# Editing a nanobody against a single-stranded DNA-binding protein

The target is a single-stranded DNA-binding protein from Micrococcales, possibly just one domain of it. The binder is a 126-residue nanobody with three binding loops, CDR1, CDR2 and CDR3.

Target sequence: MSIPTQTCVSGFIVSMGALEQTAKGVHYVRARVGAVAPAGGQIDPGQPVSKVYFDLYVYGDAAERVSRRFRKGDVFLASGRVGHVPATGTVFVAERIGHDAKRTTYRVVRTHQRRQRALHRREVDEQATPSAPGSATASIPAHAGAI

Starting design: QVQLQESGGGLVAAGGSLRLSCAASGNISSNDIMGWYRQAPGKERELVASILSPDRTDYADSVKGRFTISRDNAKNTVYLAMASLKPEDTAVYYCAAIEWELDPDDGNFDVTEKYWGQGTQVTVSS

A model of the two together, with the target as the first chain:
Amino acid sequence: MSIPTQTCVSGFIVSMGALEQTAKGVHYVRARVGAVAPAGGQIDPGQPVSKVYFDLYVYGDAAERVSRRFRKGDVFLASGRVGHVPATGTVFVAERIGHDAKRTTYRVVRTHQRRQRALHRREVDEQATPSAPGSATASIPAHAGAI
Amino acid sequence: QVQLQESGGGLVAAGGSLRLSCAASGNISSNDIMGWYRQAPGKERELVASILSPDRTDYADSVKGRFTISRDNAKNTVYLAMASLKPEDTAVYYCAAIEWELDPDDGNFDVTEKYWGQGTQVTVSS
Repeated sequence: MSIPTQTCVSGFIVSMGALEQTAKGVHYVRARVGAVAPAGGQIDPGQPVSKVYFDLYVYGDAAERVSRRFRKGDVFLASGRVGHVPATGTVFVAERIGHDAKRTTYRVVRTHQRRQRALHRREVDEQATPSAPGSATASIPAHAGAI
Repeated sequence: QVQLQESGGGLVAAGGSLRLSCAASGNISSNDIMGWYRQAPGKERELVASILSPDRTDYADSVKGRFTISRDNAKNTVYLAMASLKPEDTAVYYCAAIEWELDPDDGNFDVTEKYWGQGTQVTVSS
């Protein structure tokens, strides 16, 4: 019996591309990423460590979220499949991507905690003057890489 | 609708240089792959060079080190700098633009649209 495994890459974001759509209307984002090439199971002291740069693609509903939440310098793990694009060469099509918790300082907000914080915030707002319009459903104007 | 217009072809002596230009009009994306193909008399059309971005280029083995593809997205123009030209480089050179996508499930490359220019003649005399 073997453990189910997935092709995985890890590395850092060099740059995030704009959110785009395929001809069929599927959202995607392309990132330029870098990874430190492991020595193929070799850990030789003094051997130079090389970096490999490639494009990473995220398709589908998650693409917008990824385009907003990953920035240059972020350290990530991704699972997915290797692909090939003429002129570019080998690329990675990520099915899943996340920040590398071992190398990234961040907190995870749990669903119950988010709900409790939202309820508390509403109670505080109700004790104050009525809030201005637009405090409920956000009308987010753009999600393309604003600078 | 994309239209491509080549220029810069002509007659040149062996060892000489030429620079081809291809102006694109219409809704071309910086994500489209641009390329140069050539067709010599009696031969099939072959890829010479392709480019997505400055770091993402590919060349036919027969032109590596002699030809350089480049792209100016602000001008919607792709270039082919040809140096050390040989009589074997004599051909009609075609510009191409390729719209493409990856299948998100298996990573397969799909061409969704391909556009061709009308071609420009390059003749290299011995």

The starting design has no dependable position on the target, so we cannot say what its residues touch. All structures and outcomes here come from computation, with nothing measured at the bench.

Each design edits the current lead, initially the starting design, and is compared with it. Residues are numbered sequentially along each chain, not by an antibody scheme.

## The CDR3 and CDR2 loops

Design 1: what happens when we change Pro104 to Leu? This CDR3 proline has no known target partner.

Prediction: The edit is damaging, and the binder's placement remains uncertain. Proline restricts the backbone, so losing it may loosen the loop.

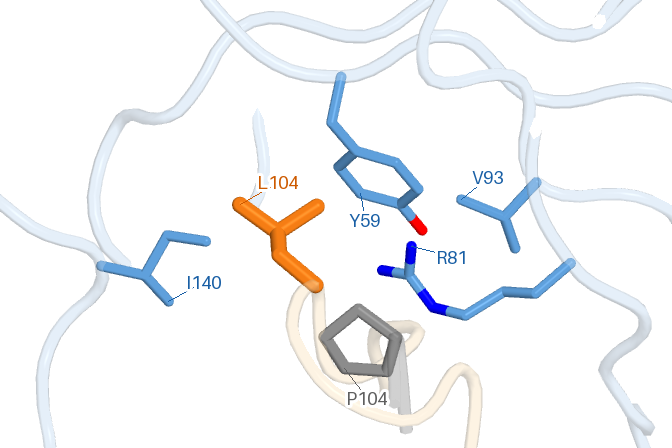
Pro104 to Leu near target Tyr59, Arg81 and Val93, with the old side chain gray, the new one orange and target residues blue. Throughout, dashed lines are the polar contacts of just the one model drawn; the text follows the consensus of the predictions, so the two can differ.

Design 2: how about Ser50 to Thr in CDR2, with Leu102 to Ala and Asp105 to Tyr in CDR3? None has assignable contacts.

Prediction: This design binds worse. It adds a methyl group, trims a hydrophobic side chain and replaces a charge with a ring, but without a reliable pose we cannot apportion blame.

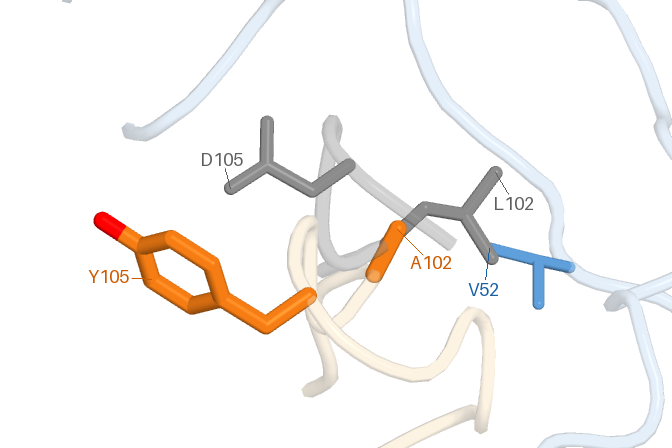
Leu102 to Ala and Asp105 to Tyr with target Val52, the old binder overlaid on the new pose.

Design 3: what if two CDR3 aromatics with unknown partners change, Trp100 to Tyr and Phe109 to Trp?

Prediction: Affinity falls. One ring system shrinks while the other grows, and the binding position stays too uncertain to show which matters.

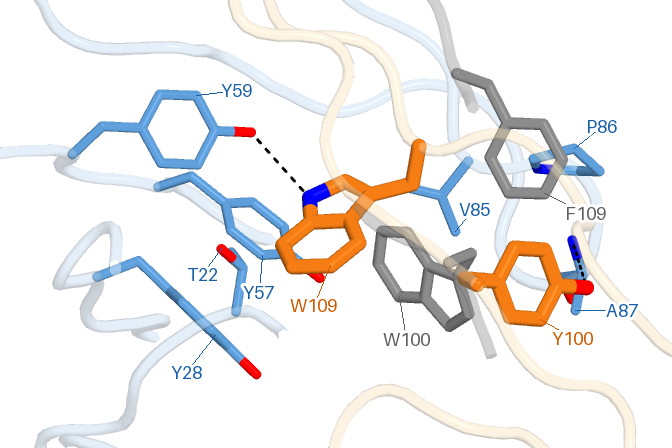
Trp100 to Tyr and Phe109 to Trp, with target Tyr57, Tyr59, Val85 and Pro86.

Design 4: how does CDR2 respond to Leu52 to Tyr and Asp58 to Phe? Neither original residue can be placed against the target.

Prediction: The pair is damaging. Aromatic rings offer broad packing surfaces, but these two bring no settled interface.

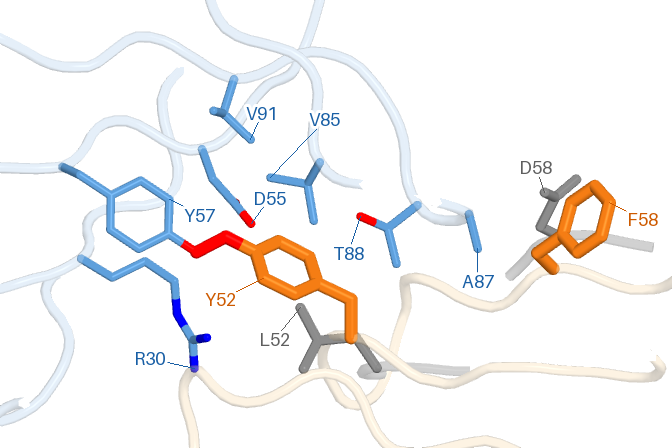
Leu52 to Tyr and Asp58 to Phe, with target Arg30, Val85, Ala87 and Thr88.

Design 5: what does Leu102 to Pro do alone? The leucine's contacts in the current lead are undefined.

Prediction: Binding weakens, with no trustworthy pose. Proline removes a backbone hydrogen-bond donor and shortens the hydrophobic reach of this CDR3 position, and either might be costly.

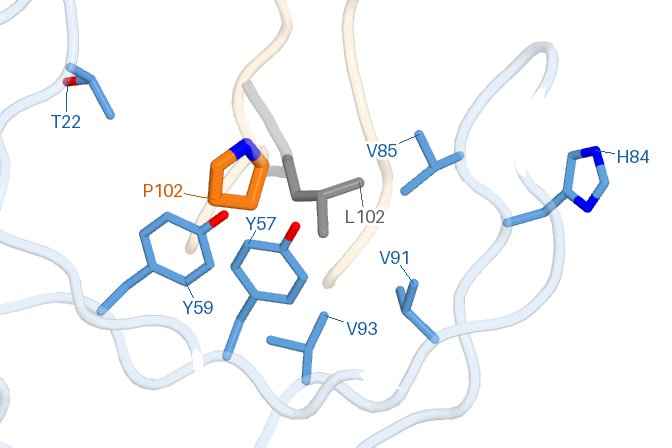
Leu102 to Pro, with target Tyr57, Tyr59, Val85 and Val93.

## Across CDR1, CDR2 and CDR3

Design 6: what comes of Ile33 to Leu in CDR1 with Thr57 to Pro in CDR2? Both start without identifiable partners.

Prediction: The nanobody binds worse and still has no clear placement. Both edits remove branching next to the backbone, which could alter loop shape.

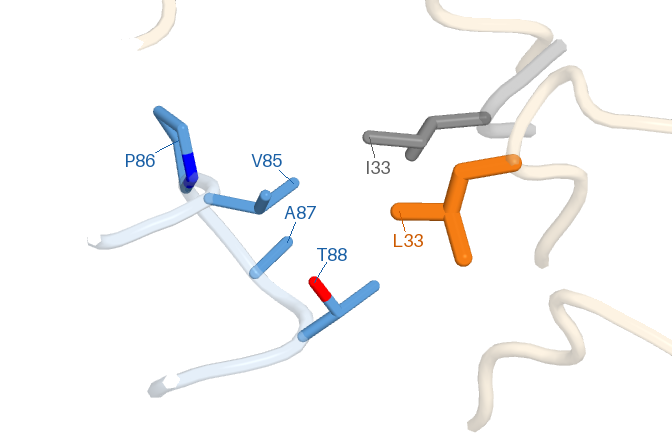
Ile33 to Leu, with target Val85, Pro86, Ala87 and Thr88.

Design 7: what about Leu52 to Trp in CDR2, plus Gly107 to Pro and Phe109 to Val in CDR3? Their existing contacts are unresolved.

Prediction: Together they are damaging. Bulk is added to one loop while the other stiffens and loses a ring, and no dependable contacts help separate these effects.

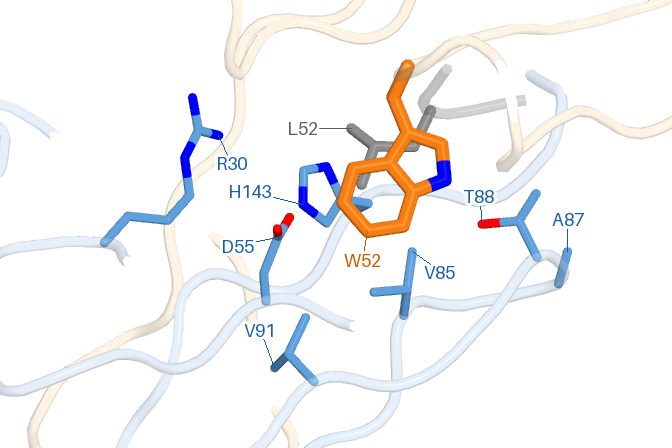
Leu52 to Trp, with target Arg30, Asp55, Val85 and Val91.

Design 8: does Thr57 to Tyr change anything? This small CDR2 residue has no established target neighbor.

Prediction: Affinity drops, and the pose stays in doubt. Tyrosine keeps a hydroxyl but is much larger, so its bulk may be hard to accommodate.

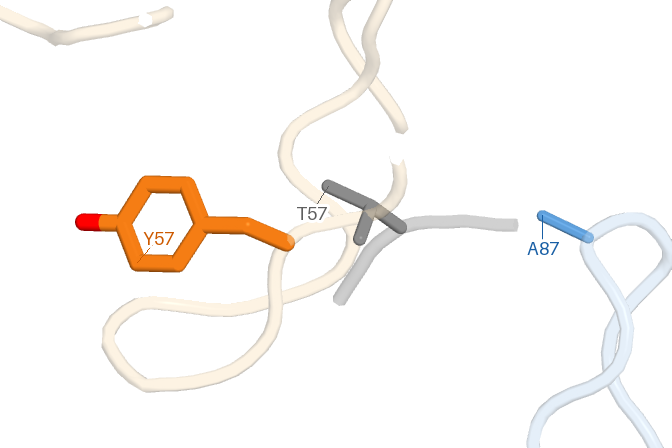
Thr57 to Tyr, with target Ala87.

Design 9: what if Asn31 to Ile in CDR1 accompanies Thr57 to Phe? We cannot tell what either polar residue touches.

Prediction: This version binds worse. Both positions give up side-chain hydrogen bonding for hydrophobic surface, though the unsettled placement leaves the cause open.

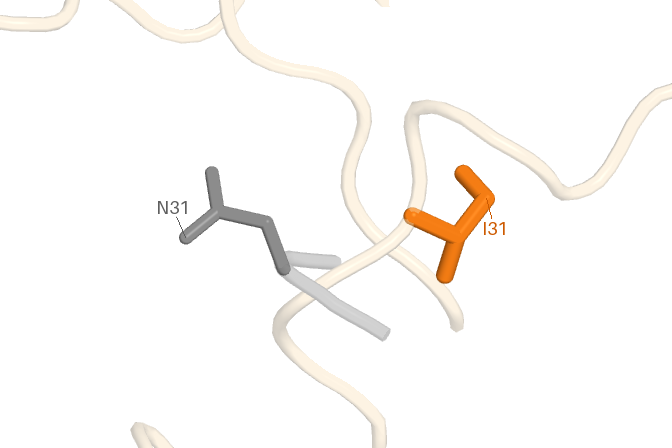
Asn31 to Ile, with the old binder overlaid on the new pose and no target residue close enough to draw.

Design 10: how do Ser29 to Glu and Asn31 to Asp in CDR1 fare alongside Leu102 to Met? All three lack defined contacts.

Prediction: The combination is damaging. CDR1 gains two negative charges and CDR3 a more flexible side chain, but there is no credible interface to explain the loss.

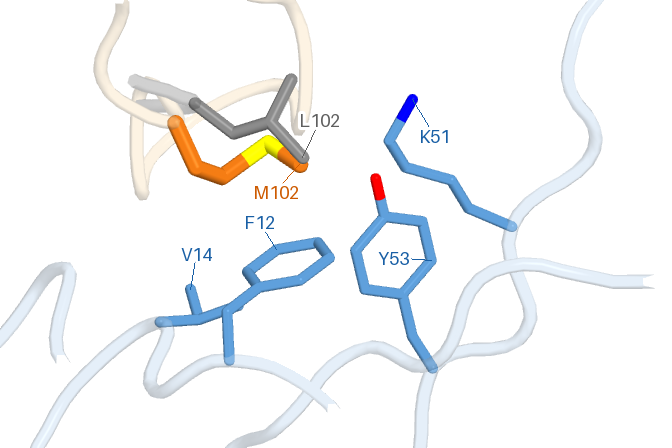
Leu102 to Met with target Phe12, Val14, Lys51 and Tyr53, the old binder overlaid on the new pose.

Design 11: what follows from Ile51 to Met and Leu52 to Phe in CDR2, with Gly107 to Asn in CDR3? Their partners, too, are unknown.

Prediction: Affinity falls, again without a firm pose. Every design with an aromatic at binder position 52 has fared worse, although each carries other edits.

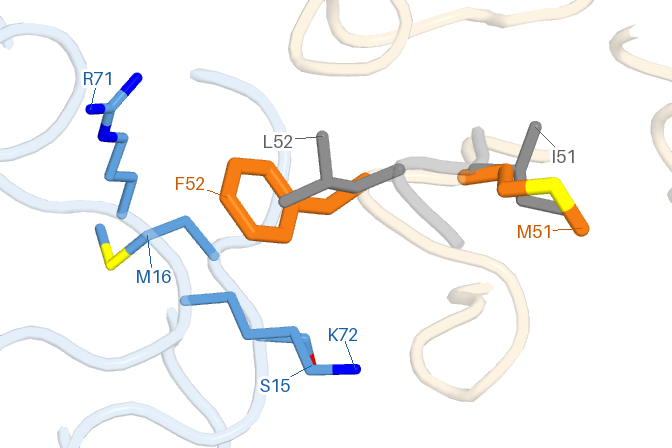
Ile51 to Met and Leu52 to Phe with target Ser15, Met16, Arg71 and Lys72, the old binder overlaid on the new pose.

Design 12: what happens with Thr57 to Ala? The threonine still has no contacts we can trust.

Prediction: The edit is tolerated, leaving binding about the same and the placement uncertain. Since tyrosine is worse here, avoiding bulk may matter more than keeping the hydroxyl. The starting design remains the current lead.

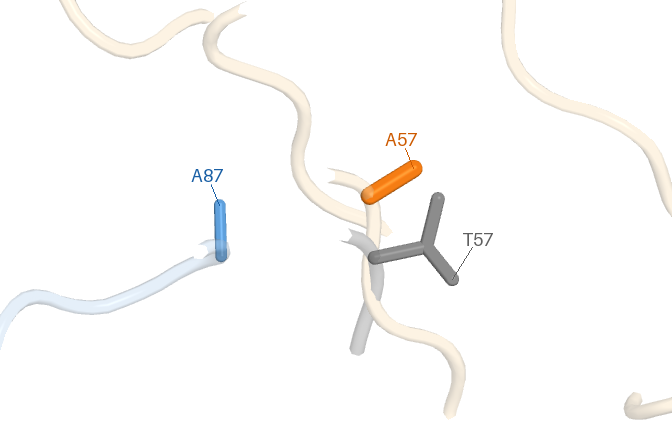
Thr57 to Ala, with target Ala87.

## The middle of CDR3

Design 13: what is the effect of Asp106 to Thr? This acidic CDR3 residue has no identifiable partner.

Prediction: The edit is advantageous, and this design becomes the current lead. The model now places the nanobody well enough to read contacts, yet Thr106 only grazes target Arg81 and Val82. That hardly explains the gain. Removing a charge from a very acidic loop may change its preferred shape.

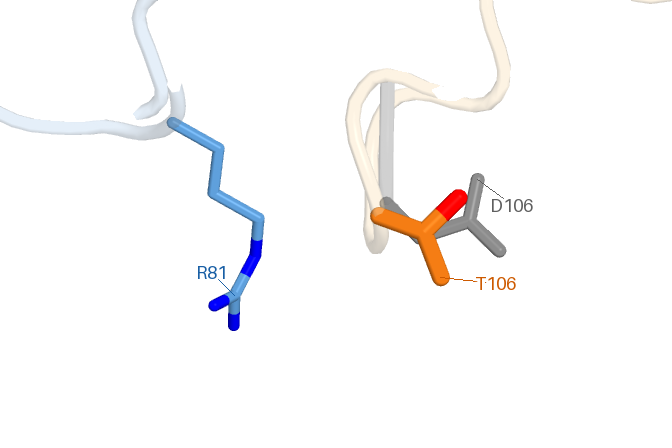
Asp106 to Thr, with target Arg81.

Design 14: what if we combine Trp100 to Tyr with Leu102 to Trp? In the current lead, Trp100 rests on target Tyr57 and Val85. Leu102 lies against target Tyr57, Tyr59, Val85 and Val93, and its backbone hydrogen-bonds to that Tyr59.

Prediction: The design binds better, and both edits are carried forward. Tyr100 keeps the old packing, adds target Pro86 and hydrogen-bonds to target Tyr57. Trp102 settles on target Tyr59, Arg81 and Val93, without the backbone hydrogen bond.

The pose shifts as well. Binder Ser50 gains a hydrogen bond to the backbone of target Ala87, the binder's Ser53 backbone bonds to target Arg30, and binder Phe109 meets target Tyr57. Binder Ile33, Thr57 and Asp105 each lose a contact.

A broad tryptophan ring plausibly suits a surface of tyrosine, valine and arginine, while the hydroxyl of Tyr100 finds a partner. Neither edit can claim the gain alone, and Trp100 to Tyr was also part of the less favorable design 3.

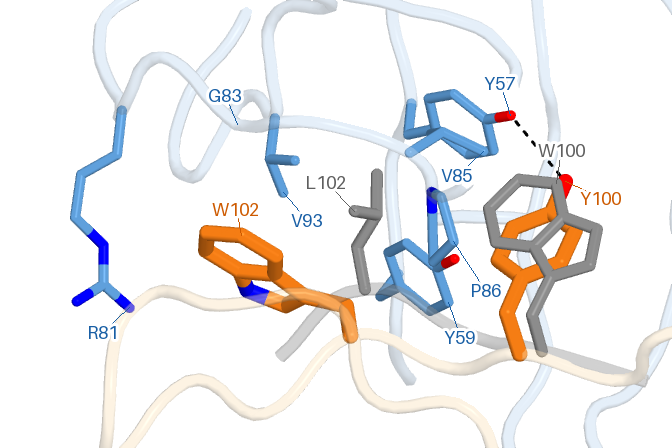
Trp100 to Tyr and Leu102 to Trp, with target Tyr57, Tyr59, Arg81, Val85, Pro86 and Val93.

## The loops against the target's strands

Design 15: what do Ile33 to Val in CDR1 and Arg56 to Asn and Asp58 to Lys in CDR2 do together? Ile33 only brushes target Val85, Pro86 and Thr88, and Asp58 just reaches target Ala87. Arg56 lies against target Arg32 and Asp55, putting its positive charge close to that of Arg32.

Prediction: Affinity rises sharply, and this becomes the current lead. Val33 packs against target Thr88, and Lys58 against target Ala87 and Thr88. Asn56 sits on target Gly89 and hydrogen-bonds to the backbone of both Gly89 and Thr90.

Elsewhere in CDR1, the Ser30 backbone bonds to target Arg30, while binder Asn31 packs on that arginine and hydrogen-bonds to target Glu20. The link from the binder's Ser53 backbone to target Arg30 goes, as does the one from binder Phe109 to target Tyr57.

Relief of charge repulsion and a closer fit around target residues 87 to 90 are likely contributors, though the three edits cannot be separated.

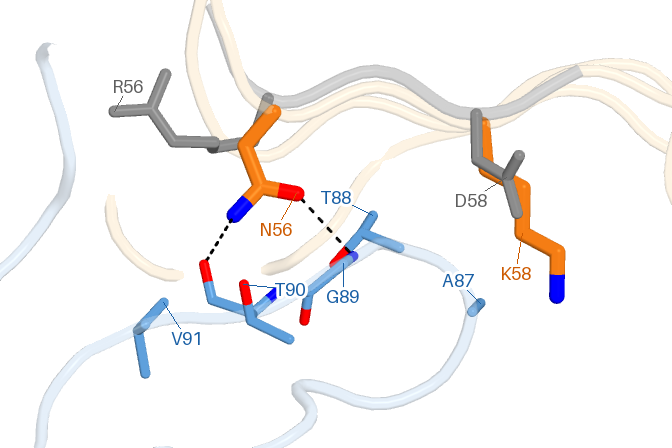
Arg56 to Asn and Asp58 to Lys with target Ala87, Thr88, Gly89 and Thr90, the old binder overlaid on the new pose.

Design 16: what happens with Trp102 to Asp? The tryptophan now covers target Tyr59, Arg81, Gly83 and Val93.

Prediction: The edit is severely damaging, and the current lead stays. Asp102 forms a salt bridge with target Arg81 and still touches target Tyr59 and Val93. However, the pose moves, and binder Asn31, Leu52 and Asn56 lose their packing on target Arg30, Val85 and Gly89, respectively. The salt bridge probably cannot repay the loss of a large ring and the cost of stripping water from a charge beside nonpolar groups.

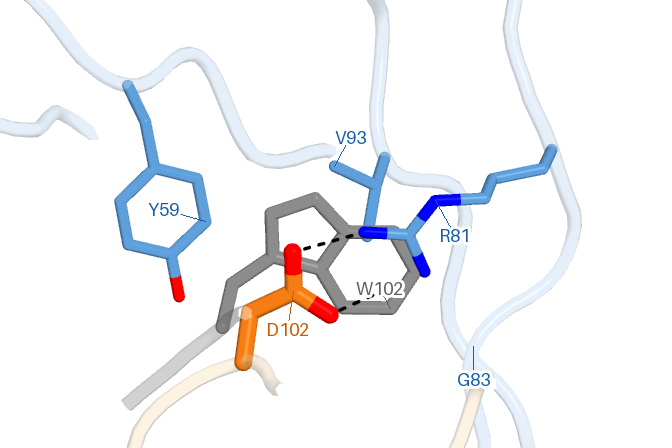
Trp102 to Asp, with target Tyr59, Arg81, Gly83 and Val93.

Design 17: how about Ser30 to Gly, Ser53 to Asp and Asn108 to Arg, one edit per loop? The Ser30 backbone bonds to target Arg30, Ser53 hydrogen-bonds to target Arg32 and Asp55, and Asn108 has no lasting contact.

Prediction: The set is tolerated, with affinity essentially unchanged, and is not carried forward. Asp53 forms a salt bridge with target Arg30 but sits near the like charge of target Asp55. Neither Gly30 nor Arg108 engages the target consistently. Binder Asn56 gains a hydrogen bond to target Asp55, while binder Ser29 and Asn31 lose theirs to target Glu20, and Asn31 stops packing on target Arg30. The gains and losses appear to cancel.

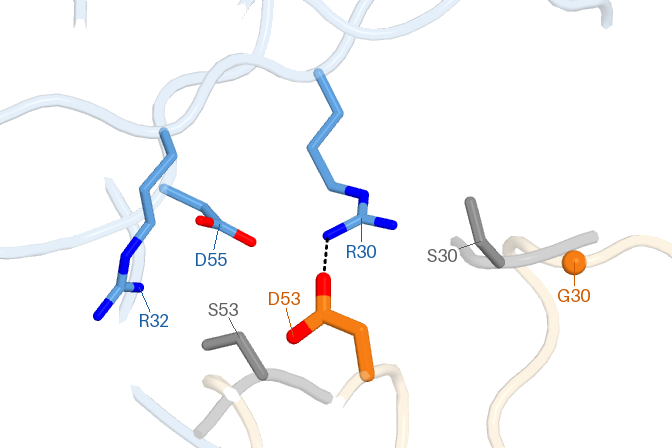
Ser30 to Gly and Ser53 to Asp, with target Arg30, Arg32 and Asp55.

## The whole interface

Design 15 is the best overall, with a confidently modelled interface, and is predicted to bind far better than the start. It carries Ile33 to Val, Arg56 to Asn, Asp58 to Lys, Trp100 to Tyr, Leu102 to Trp and Asp106 to Thr.

Final design: QVQLQESGGGLVAAGGSLRLSCAASGNISSNDVMGWYRQAPGKERELVASILSPDNTKYADSVKGRFTISRDNAKNTVYLAMASLKPEDTAVYYCAAIEYEWDPDTGNFDVTEKYWGQGTQVTVSS

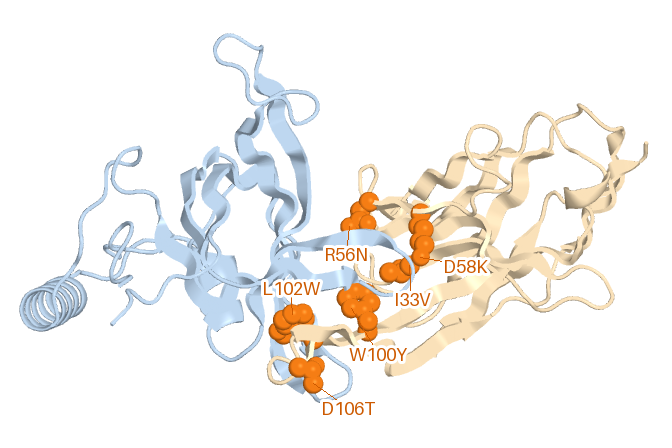
The final complex, with the target pale blue, the binder pale orange and side chains that differ from the start as orange spheres.

The predictions favor aromatic CDR3 side chains over the target's strands. Binder Tyr100 engages target Tyr57, Val85 and Pro86, and Trp102 covers target Tyr59, Arg81, Gly83 and Val93. The unedited binder Phe109 spans target Tyr59, residues 83 to 86, Val91 and Val93. Nearby, the backbone of binder Pro104 bonds to target Arg81, and threonine is preferred to aspartate at binder position 106.

Around target residues 87 to 90, the favored combination is Val33 and Lys58 for packing, with Ser50 and Asn56 to hydrogen-bond to the target's backbone. The charged patch is met mostly by small polar side chains: binder Ser29 and Asn31 reach target Glu20, while binder Ser53 and the binder's own Asp55 engage target Arg32.

The predictions argue against leucine at binder position 104, tyrosine at 57 and proline at 102 and, less directly, against aromatics at 52 or a positive charge beside target Arg32. Most clearly, they favor keeping the large ring at binder position 102 over trading it for an aspartate, even one that makes a salt bridge.